# Fitting an antibody to a basic patch on a DUF1971 protein

How do you bind a surface where flexible, positively charged side chains lie beside exposed aromatic rings? The charges need partners to replace the water they lose, while the rings need close nonpolar contact. An antibody Fv faced that problem on the DUF1971 domain-containing protein from Qipengyuania mesophila. Every structure and binding outcome here was predicted, not measured.

Target: MNAARLETYRTIGPFDERTLPQGLLKEHRLKAGCWGRLDMIAGEVLLVWDDGNGAPVRLGEGDIAVIPPARPHHLEPQCAFSLSIAFQHQF

Starting Fv: VH: QVQLVESGGGVVQPGRSLRLSCAASGFTFRSYDMHWVRQAPGKGLEWVAVMWENDYLKDYVDSVKGRFTISRDNSKNTLYLQMNRLRAEDTAVYYCARDPGHDLEYWFSGYDYGLDVWGQGTTVTVSS VL: DIQMTQSPSSLSASVGDRVTITCRASQGIYKELGWYQQKPGKAPKRLIYAASNLQSGVPSRFSGSGSGTEFTLTISSVQPEDFVTYYCLQYYSLPYTFGGGTKVEIK

Folding the sequences together gives this model.
Amino acid sequence: MNAARLETYRTIGPFDERTLPQGLLKEHRLKAGCWGRLDMIAGEVLLVWDDGNGAPVRLGEGDIAVIPPARPHHLEPQCAFSLSIAFQHQF
Amino acid sequence: QVQLVESGGGVVQPGRSLRLSCAASGFTFRSYDMHWVRQAPGKGLEWVAVMWENDYLKDYVDSVKGRFTISRDNSKNTLYLQMNRLRAEDTAVYYCARDPGHDLEYWFSGYDYGLDVWGQGTTVTVSS
Amino acid sequence: DIQMTQSPSSLSASVGDRVTITCRASQGIYKELGWYQQKPGKAPKRLIYAASNLQSGVPSRFSGSGSGTEFTLTISSVQPEDFVTYYCLQYYSLPYTFGGGTKVEIK
């Protein structure tokens, strides 16, 4: 029942379409041992998996996504938005 | 120019301790994860330990857990490896190496992780 | 832990030969693989990162390919300075692990 336990070690943001780091809009991946948690505050983005597996994930207000290490992905904003990012490690 | 310089190696008896240092220059040390890698005489490379930027996480190869402690001092741009209860099988050249940190602020490519710059190594010999 | 199986452990070649070295991961690692060259008595030097990206300053005769579990380093035309040892490294997950190495020897 319990997933691997994750502990946040750093939080950044909130970001909007003007302030979001541009590298998140291009294919990238988290480093070994690092998970990313996206918390959508407002608006809508797509989380797109760039490994050819899985459909894009629509994230709207209040939605949460957890991105595993090494899996290539990027974000596609759909409208004006706000989101926060937490970096997590397995505890 | 990016440079890593190890020091602190030597010859010691089993059960003794050594502390290795790795002095960094030419880059923003605090923004990088730092690693130790070792190579026993005539053998291949073995990853030993990592210390993430800002002390977020330390991890070790199983054979050194509980005996070795990795640490860093960002004010001195220096990485350390405290090696206690040394064994003959710890005999190796010890390298420090850098690895881009865990920030998502990197906006060109996510493909440049890994051990990109290495020091020249310092030799540890554990013999009775 | 991820095991990296590197082959061959050694090979002989003449100057100008095409050399191919392989690494196989015990599980999928996407493209989180680097190739390193080590001259005797020296630290390793990175040649390739992310399976196929050539490190700045590395000659274009070196190339890397593969993803998932199968990876290849190719030297298109071996030069005298290339008769040294090569390692792959997976950096997909901790602990990082190296292949066993390939010594390229002059025939």

Numbering is sequential along each chain. Antibody residues carry a VH or VL tag, and untagged residues belong to the target.

At the start, VH Asp33 and VH Asp99 paired with target Lys31, VH Glu53 with Arg10, and VL Glu32 with Arg29. A script chose the edits, applying each trial's set to the parent, meaning the best design so far.

## Trial 1

VH Leu57 to Phe, VH Leu104 to Met and VL Tyr30 to Asn were together computed to be strongly unfavorable. In the parent, VL Tyr30 hydrogen-bonded to Asp51 and covered Ala70, Arg71 and Pro72, while VH Leu57 met His89 and VH Leu104 grazed Pro21. Losing the broad tyrosine ring was a plausible cost, but the variant could not be placed reliably on the target.

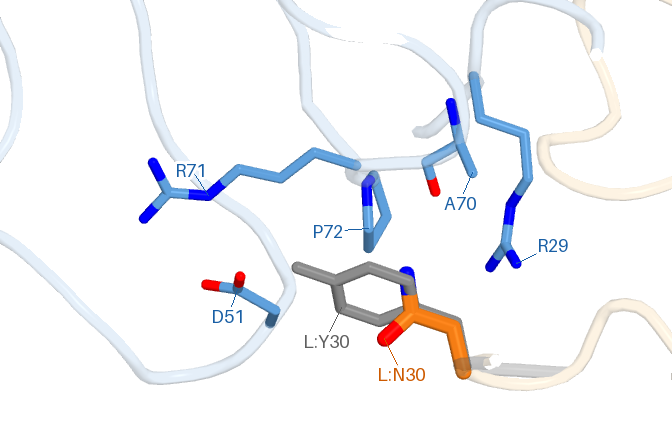
VL Tyr30 to Asn, overlaid on the parent's pose near Asp51 and Ala70 to Pro72, with the old side chain gray, the new one orange and target residues blue. Dashes in these pictures mark polar contacts in a single prediction; the text counts only contacts that most of the models share.

## Trial 2

The combination of VH Tyr56 to Phe, VH Gly110 to Leu and VL Tyr92 to Asp was computed to be unfavorable. The original residues had respectively rested on Tyr9, brushed Arg29 and covered Ala70. No dependable complex emerged, so crowding by the leucine and a poorly accommodated charge beside Ala70 remained guesses.

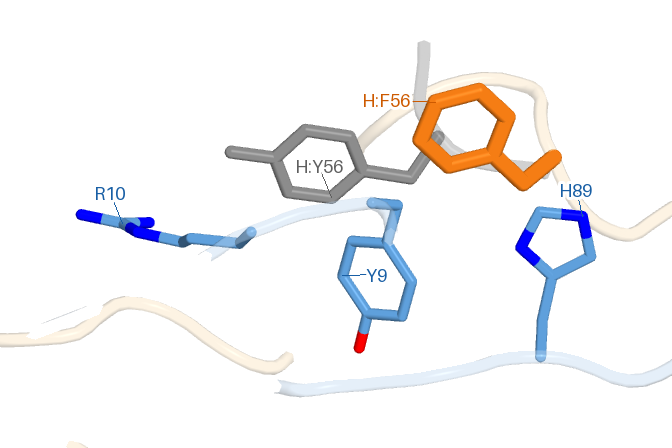
VH Tyr56 to Phe, with target Tyr9, Arg10 and His89.

## Trial 3

Three CDR-H3 edits, VH His102 to Asp, VH Leu104 to Phe and VH Tyr113 to Val, were computed to be unfavorable. The aspartate traded packing on Lys31 and Cys34 for a salt bridge to Arg10, and the phenylalanine reached Ile12 and Phe87. However, valine lost the tyrosine's hydrogen bond to the Arg29 backbone and its packing against Arg29 and Lys31. VH Asp99 and VH Pro100 also released Lys31. The losses along this basic loop apparently outweighed the gains.

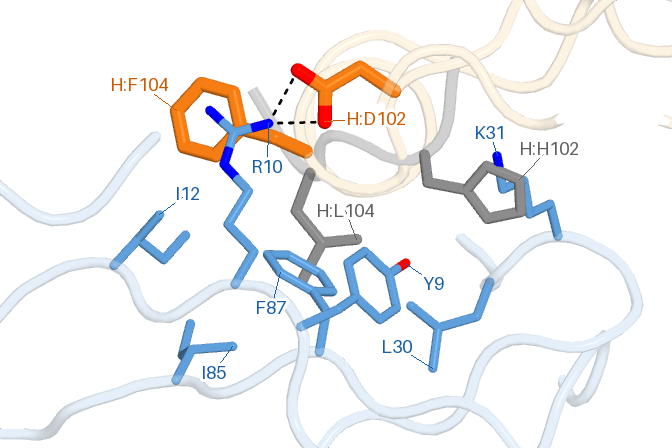
VH Leu104 to Phe and VH His102 to Asp, with target Arg10, Ile12, Lys31 and Phe87.

## Trial 4

Changing VH Tyr56 to Met, VH Tyr113 to Lys and VL Tyr30 to Lys was computed to be highly unfavorable. Rings that had covered Tyr9, Arg29 and Pro72 were removed, and positive charges were introduced facing an already basic surface. Repulsion and lost packing were both plausible, although the binding geometry was too uncertain to tell.

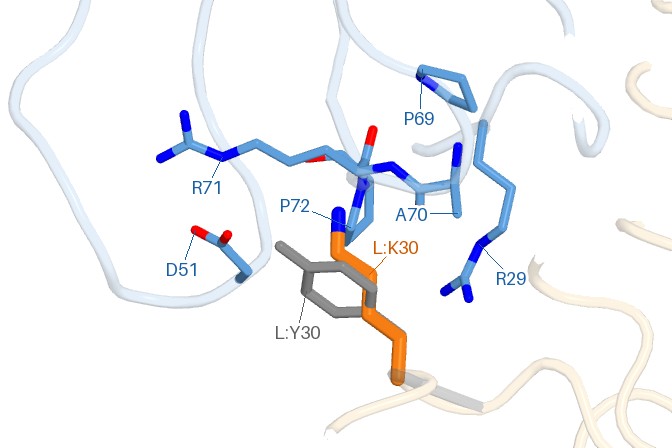
VL Tyr30 to Lys, overlaid on the parent's pose near target Arg29, Asp51 and Arg71.

## Trial 5

Together, VH Tyr106 to Gln, VH Trp107 to Leu and VL Ser93 to Trp were computed to be favorable. In CDR-L3, the serine had only skimmed Ala32, whereas tryptophan lay against Trp35 and Pro69. In CDR-H3, leucine reached Phe87, where its predecessor had made no lasting contact. VH position 106 stayed unengaged. Added nonpolar contact probably helped, though no edit could be credited alone. All three entered the parent.

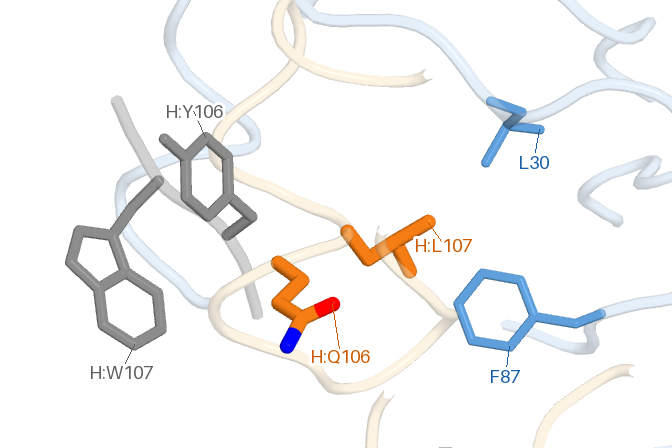
VH Trp107 to Leu and VH Tyr106 to Gln near target Leu30 and Phe87, with the old binder overlaid on the new pose.

## Trial 6

VH Leu57 to Tyr, in CDR-H2, was computed to be favorable and was carried forward. Both side chains contacted His89, but a flat ring may have matched the imidazole better. The surroundings of Lys31 also rearranged: VH Asp33 and VH Trp52 closed against it and VH His102 hydrogen-bonded to its backbone, while VH Asp99 and VH Pro100 let go. The benefit therefore need not have been local.

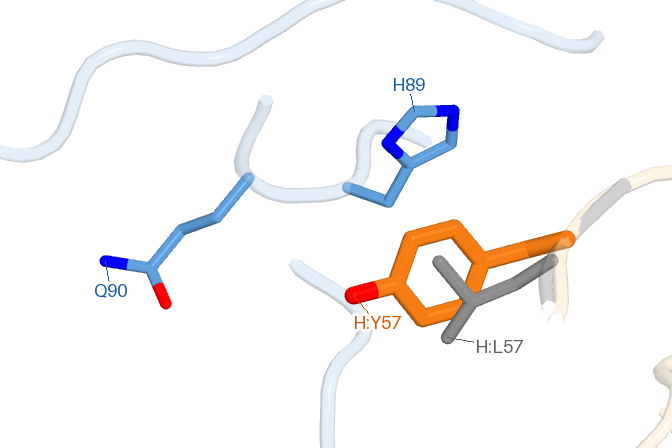
VH Leu57 to Tyr, with target His89 and Gln90.

## Trial 7

On its own, VL Tyr96 to Ile was computed to be strongly unfavorable. This CDR-L3 tyrosine had only grazed Ala32, and isoleucine made no persistent contact, a difference too small to explain the result. Elsewhere, VH Leu107 gained Leu24, but VH His102 lost its hydrogen bonds to Arg10 and Lys31. The tyrosine may have supported CDR-H3, as residues at the VH–VL junction often do.

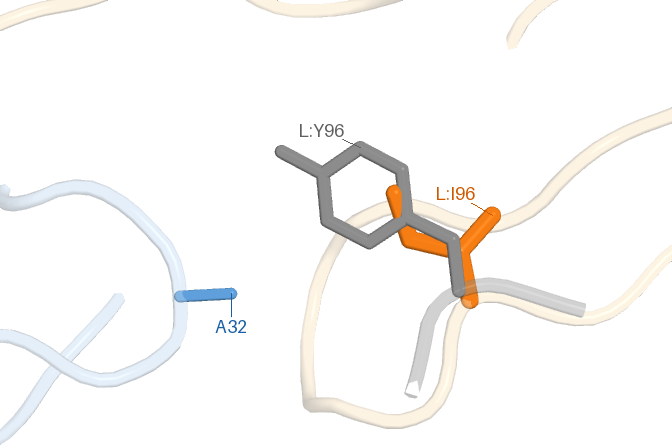
VL Tyr96 to Ile, with target Ala32.

## Trial 8

A variant carrying VH Tyr57 to Phe, VH Tyr113 to Thr and VL Tyr91 to Leu was computed to be unfavorable. Phenylalanine kept the His89 contact, and VL position 91 remained at the fringe of Ala32. The clearest loss was at VH position 113, where short threonine neither spanned Arg29 to Lys31 nor bonded to the backbone. VH His102 also lost hydrogen bonds, and new packing by VH Leu104 on Ile12 and Phe87 evidently did not compensate.

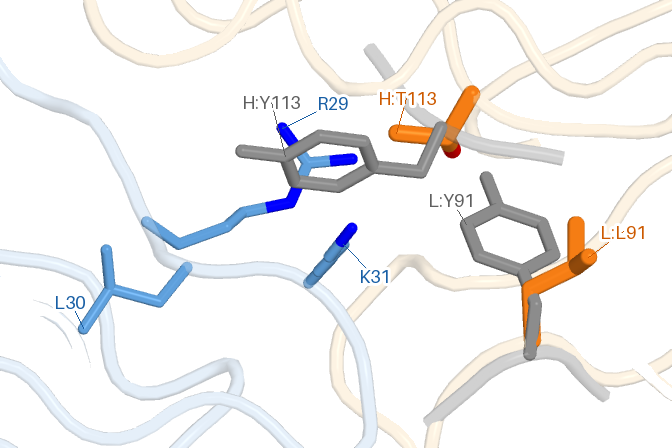
VH Tyr113 to Thr and VL Tyr91 to Leu, with target Arg29, Leu30 and Lys31.

## Trial 9

The single edit VH Glu53 to Tyr was computed to be very unfavorable. The CDR-H2 salt bridge to Arg10 gave way to glancing contact with Tyr9 and Arg10, and VH Tyr56 also came off that arginine. Lys31 regained VH Asp99 and VH Pro100 but lost packing from VH Asp33 and VH Trp52. The simplest reading was that a neutral ring could not replace the charge partner of Arg10.

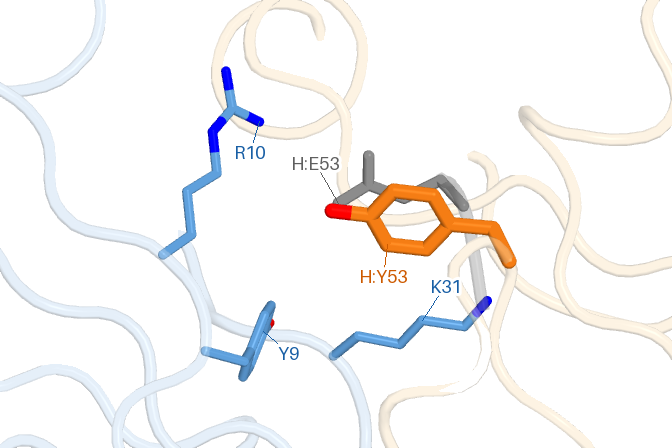
VH Glu53 to Tyr, with target Tyr9, Arg10 and Lys31.

## Trial 10

Lengthening VH Asp33 to Glu, in CDR-H1, was computed to be strongly unfavorable. Its salt bridge and packing with Lys31 both survived, and VH Asp99 even rejoined the lysine. However, VH Trp52 lost Lys31, VH His102 lost its bond to that residue's backbone, and VH Tyr56 left Arg10. The extra methylene seemed to disturb a closely fitted site despite preserving the charge.

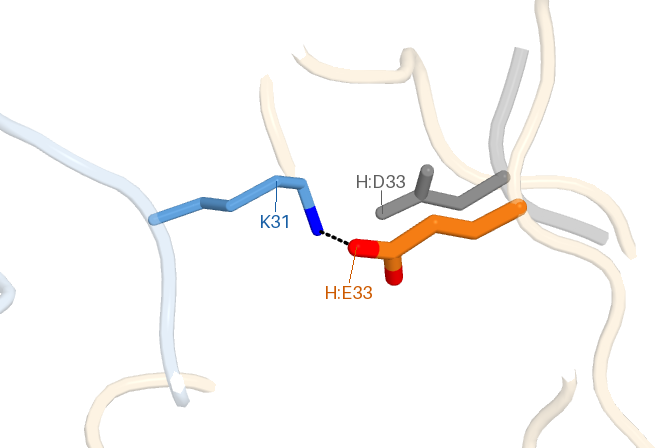
VH Asp33 to Glu, with target Lys31.

## Trial 11

VH His102 to Asp, VL Glu32 to Asp and VL Tyr91 to Asn were computed to be unfavorable as a set. VH Asp102 gained a salt bridge to Lys31 and a hydrogen bond to Tyr9, but gave up hydrogen bonds with Arg10 and the Lys31 backbone, along with packing on Leu30 and Cys34. VL Asp32 still paired with Arg29, and VL Asn91 stayed peripheral. The new ion pair may have been a poor trade, though the VL edits could also have contributed.

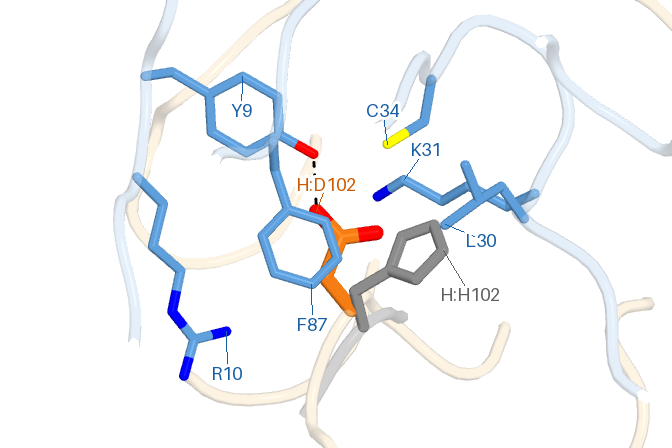
VH His102 to Asp, with target Tyr9, Arg10, Lys31 and Cys34.

## Trial 12

When combined, VH Tyr56 to Val, VH His102 to Tyr and VL Tyr30 to Trp were computed to be highly unfavorable. Valine kept Tyr9 but lost Arg10. VH Tyr102 contacted only Arg10, abandoning Leu30, Lys31, Cys34 and Phe87. VL Trp30 lay on Arg29 and Pro72, away from Asp51, Ala70 and Arg71. Both larger rings appeared to fit their sites less well.

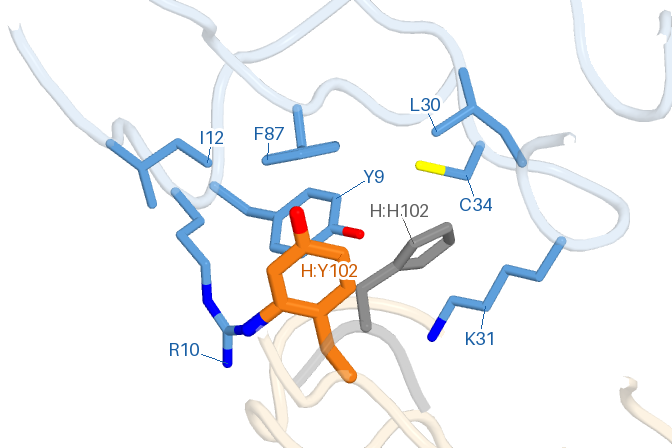
VH His102 to Tyr, with target Arg10, Leu30, Lys31 and Phe87.

## Trial 13

VH Tyr56 to Glu was computed to be unfavorable. The CDR-H2 ring had rested against Tyr9 and Arg10, whereas glutamate scarcely reached Tyr9 and formed no salt bridge. Even beside an arginine, this position seemed to need packing surface more than negative charge.

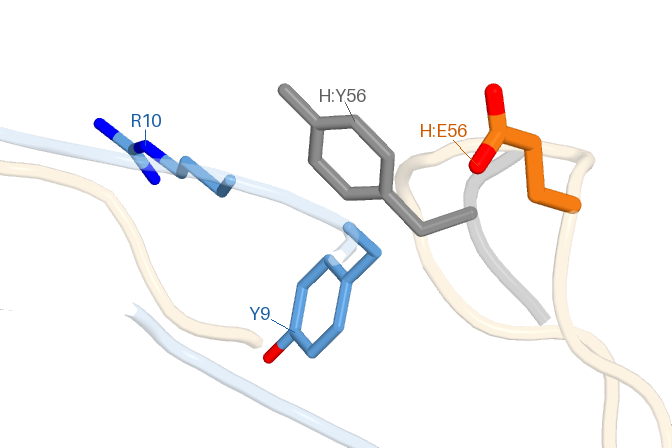
VH Tyr56 to Glu, with target Tyr9 and Arg10.

## Trial 14

The set of VH Gly101 to Asp, VH His102 to Gln and VL Leu94 to Phe was computed to be favorable, giving a new parent. Glutamine covered less of the target than histidine, but kept the backbone hydrogen bond to Arg10 and both bonded to and lay against Lys31. Phenylalanine extended the CDR-L3 contact from Ala32 to Gly33, while VH Asp101 had no stable target partner.

Elsewhere, VH Phe108 gained Phe87 and VH Tyr56 made a backbone hydrogen bond to His89, although VL Tyr30 lost its bond to Asp51. The benefit could not be assigned to one edit.

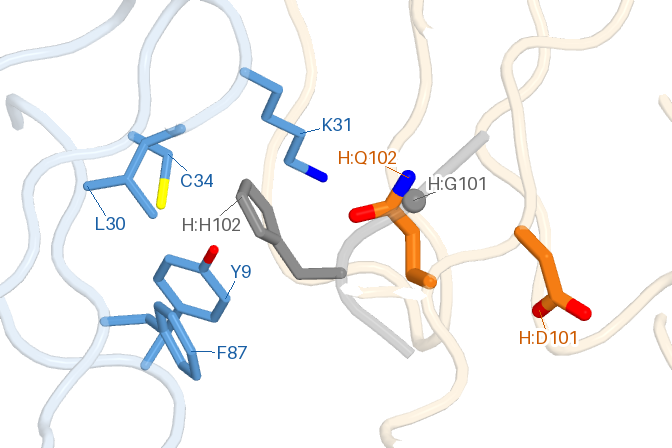
VH His102 to Gln and VH Gly101 to Asp, with target Tyr9, Lys31, Cys34 and Phe87.

## Trial 15

Changing VH Tyr113 to Val, VL Tyr30 to Asp and VL Glu32 to Asp was computed to be strongly unfavorable. Valine lost hold of Arg29 to Lys31, and VL Asp30 exchanged broad packing for a position near the like-charged Glu27. The Arg29 salt bridge persisted, but the antibody shifted and VH Gln102 lost its hydrogen bonds. Missing rings and repulsion probably both contributed.

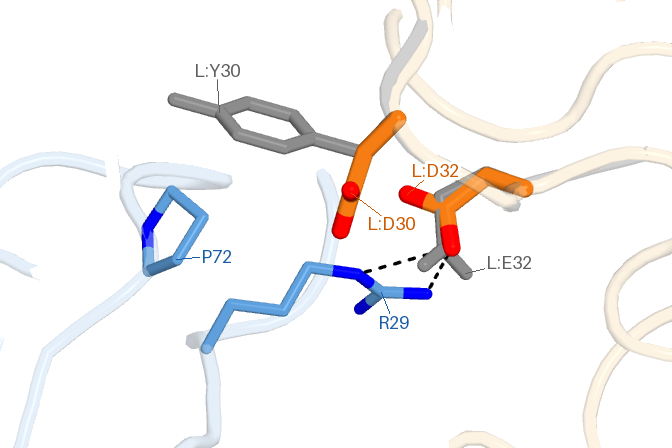
VL Tyr30 to Asp and VL Glu32 to Asp near target Arg29 and Pro72, with the old binder overlaid on the new pose.

## The resulting design

The best design came from trial 14 and also carried the edits of trials 5 and 6. It was computed to be far more favorable than the start, with a confidently predicted interface.

Final Fv: VH: QVQLVESGGGVVQPGRSLRLSCAASGFTFRSYDMHWVRQAPGKGLEWVAVMWENDYYKDYVDSVKGRFTISRDNSKNTLYLQMNRLRAEDTAVYYCARDPDQDLEQLFSGYDYGLDVWGQGTTVTVSS VL: DIQMTQSPSSLSASVGDRVTITCRASQGIYKELGWYQQKPGKAPKRLIYAASNLQSGVPSRFSGSGSGTEFTLTISSVQPEDFVTYYCLQYYWFPYTFGGGTKVEIK

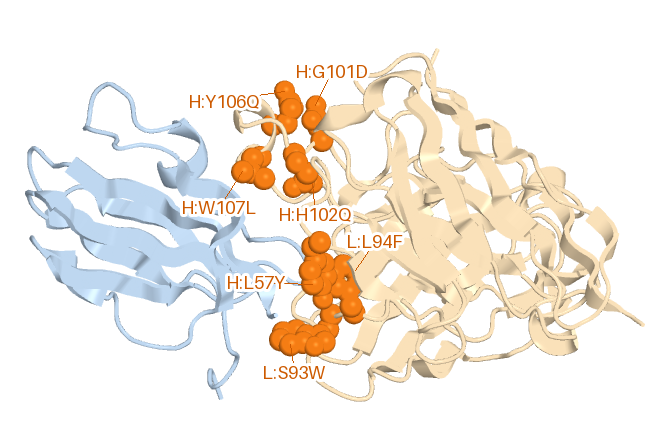
The final complex, with the target pale blue, the binder pale orange and side chains that differ from the start as orange spheres.

## What this target wants

The predictions favored well-placed acids: VH Asp33 for Lys31, VH Glu53 for Arg10 and VL Glu32 for Arg29. At VH position 102, the better designs held a neutral hydrogen-bonding residue, histidine or glutamine.

Around those charges, they favored aromatic surface. VH Trp52, VH Tyr56 and VH Tyr57 covered the Tyr9 and His89 region, VH Tyr113 lay along Arg29 to Lys31, and VL Tyr30 covered Ala70 to Pro72. Every variant replacing either of those last two tyrosines fared worse, though always with other edits present. VL Trp93 and VL Phe94 extended the nonpolar contact, as did VH Leu107 and VH Phe108 at Phe87.

The single edits gave the clearest predicted warnings: avoid lengthening VH Asp33, trading the charge of VH Glu53 for a ring, or trading the ring of VH Tyr56 for a charge. They also favored keeping VL Tyr96, despite how little of the target it touched.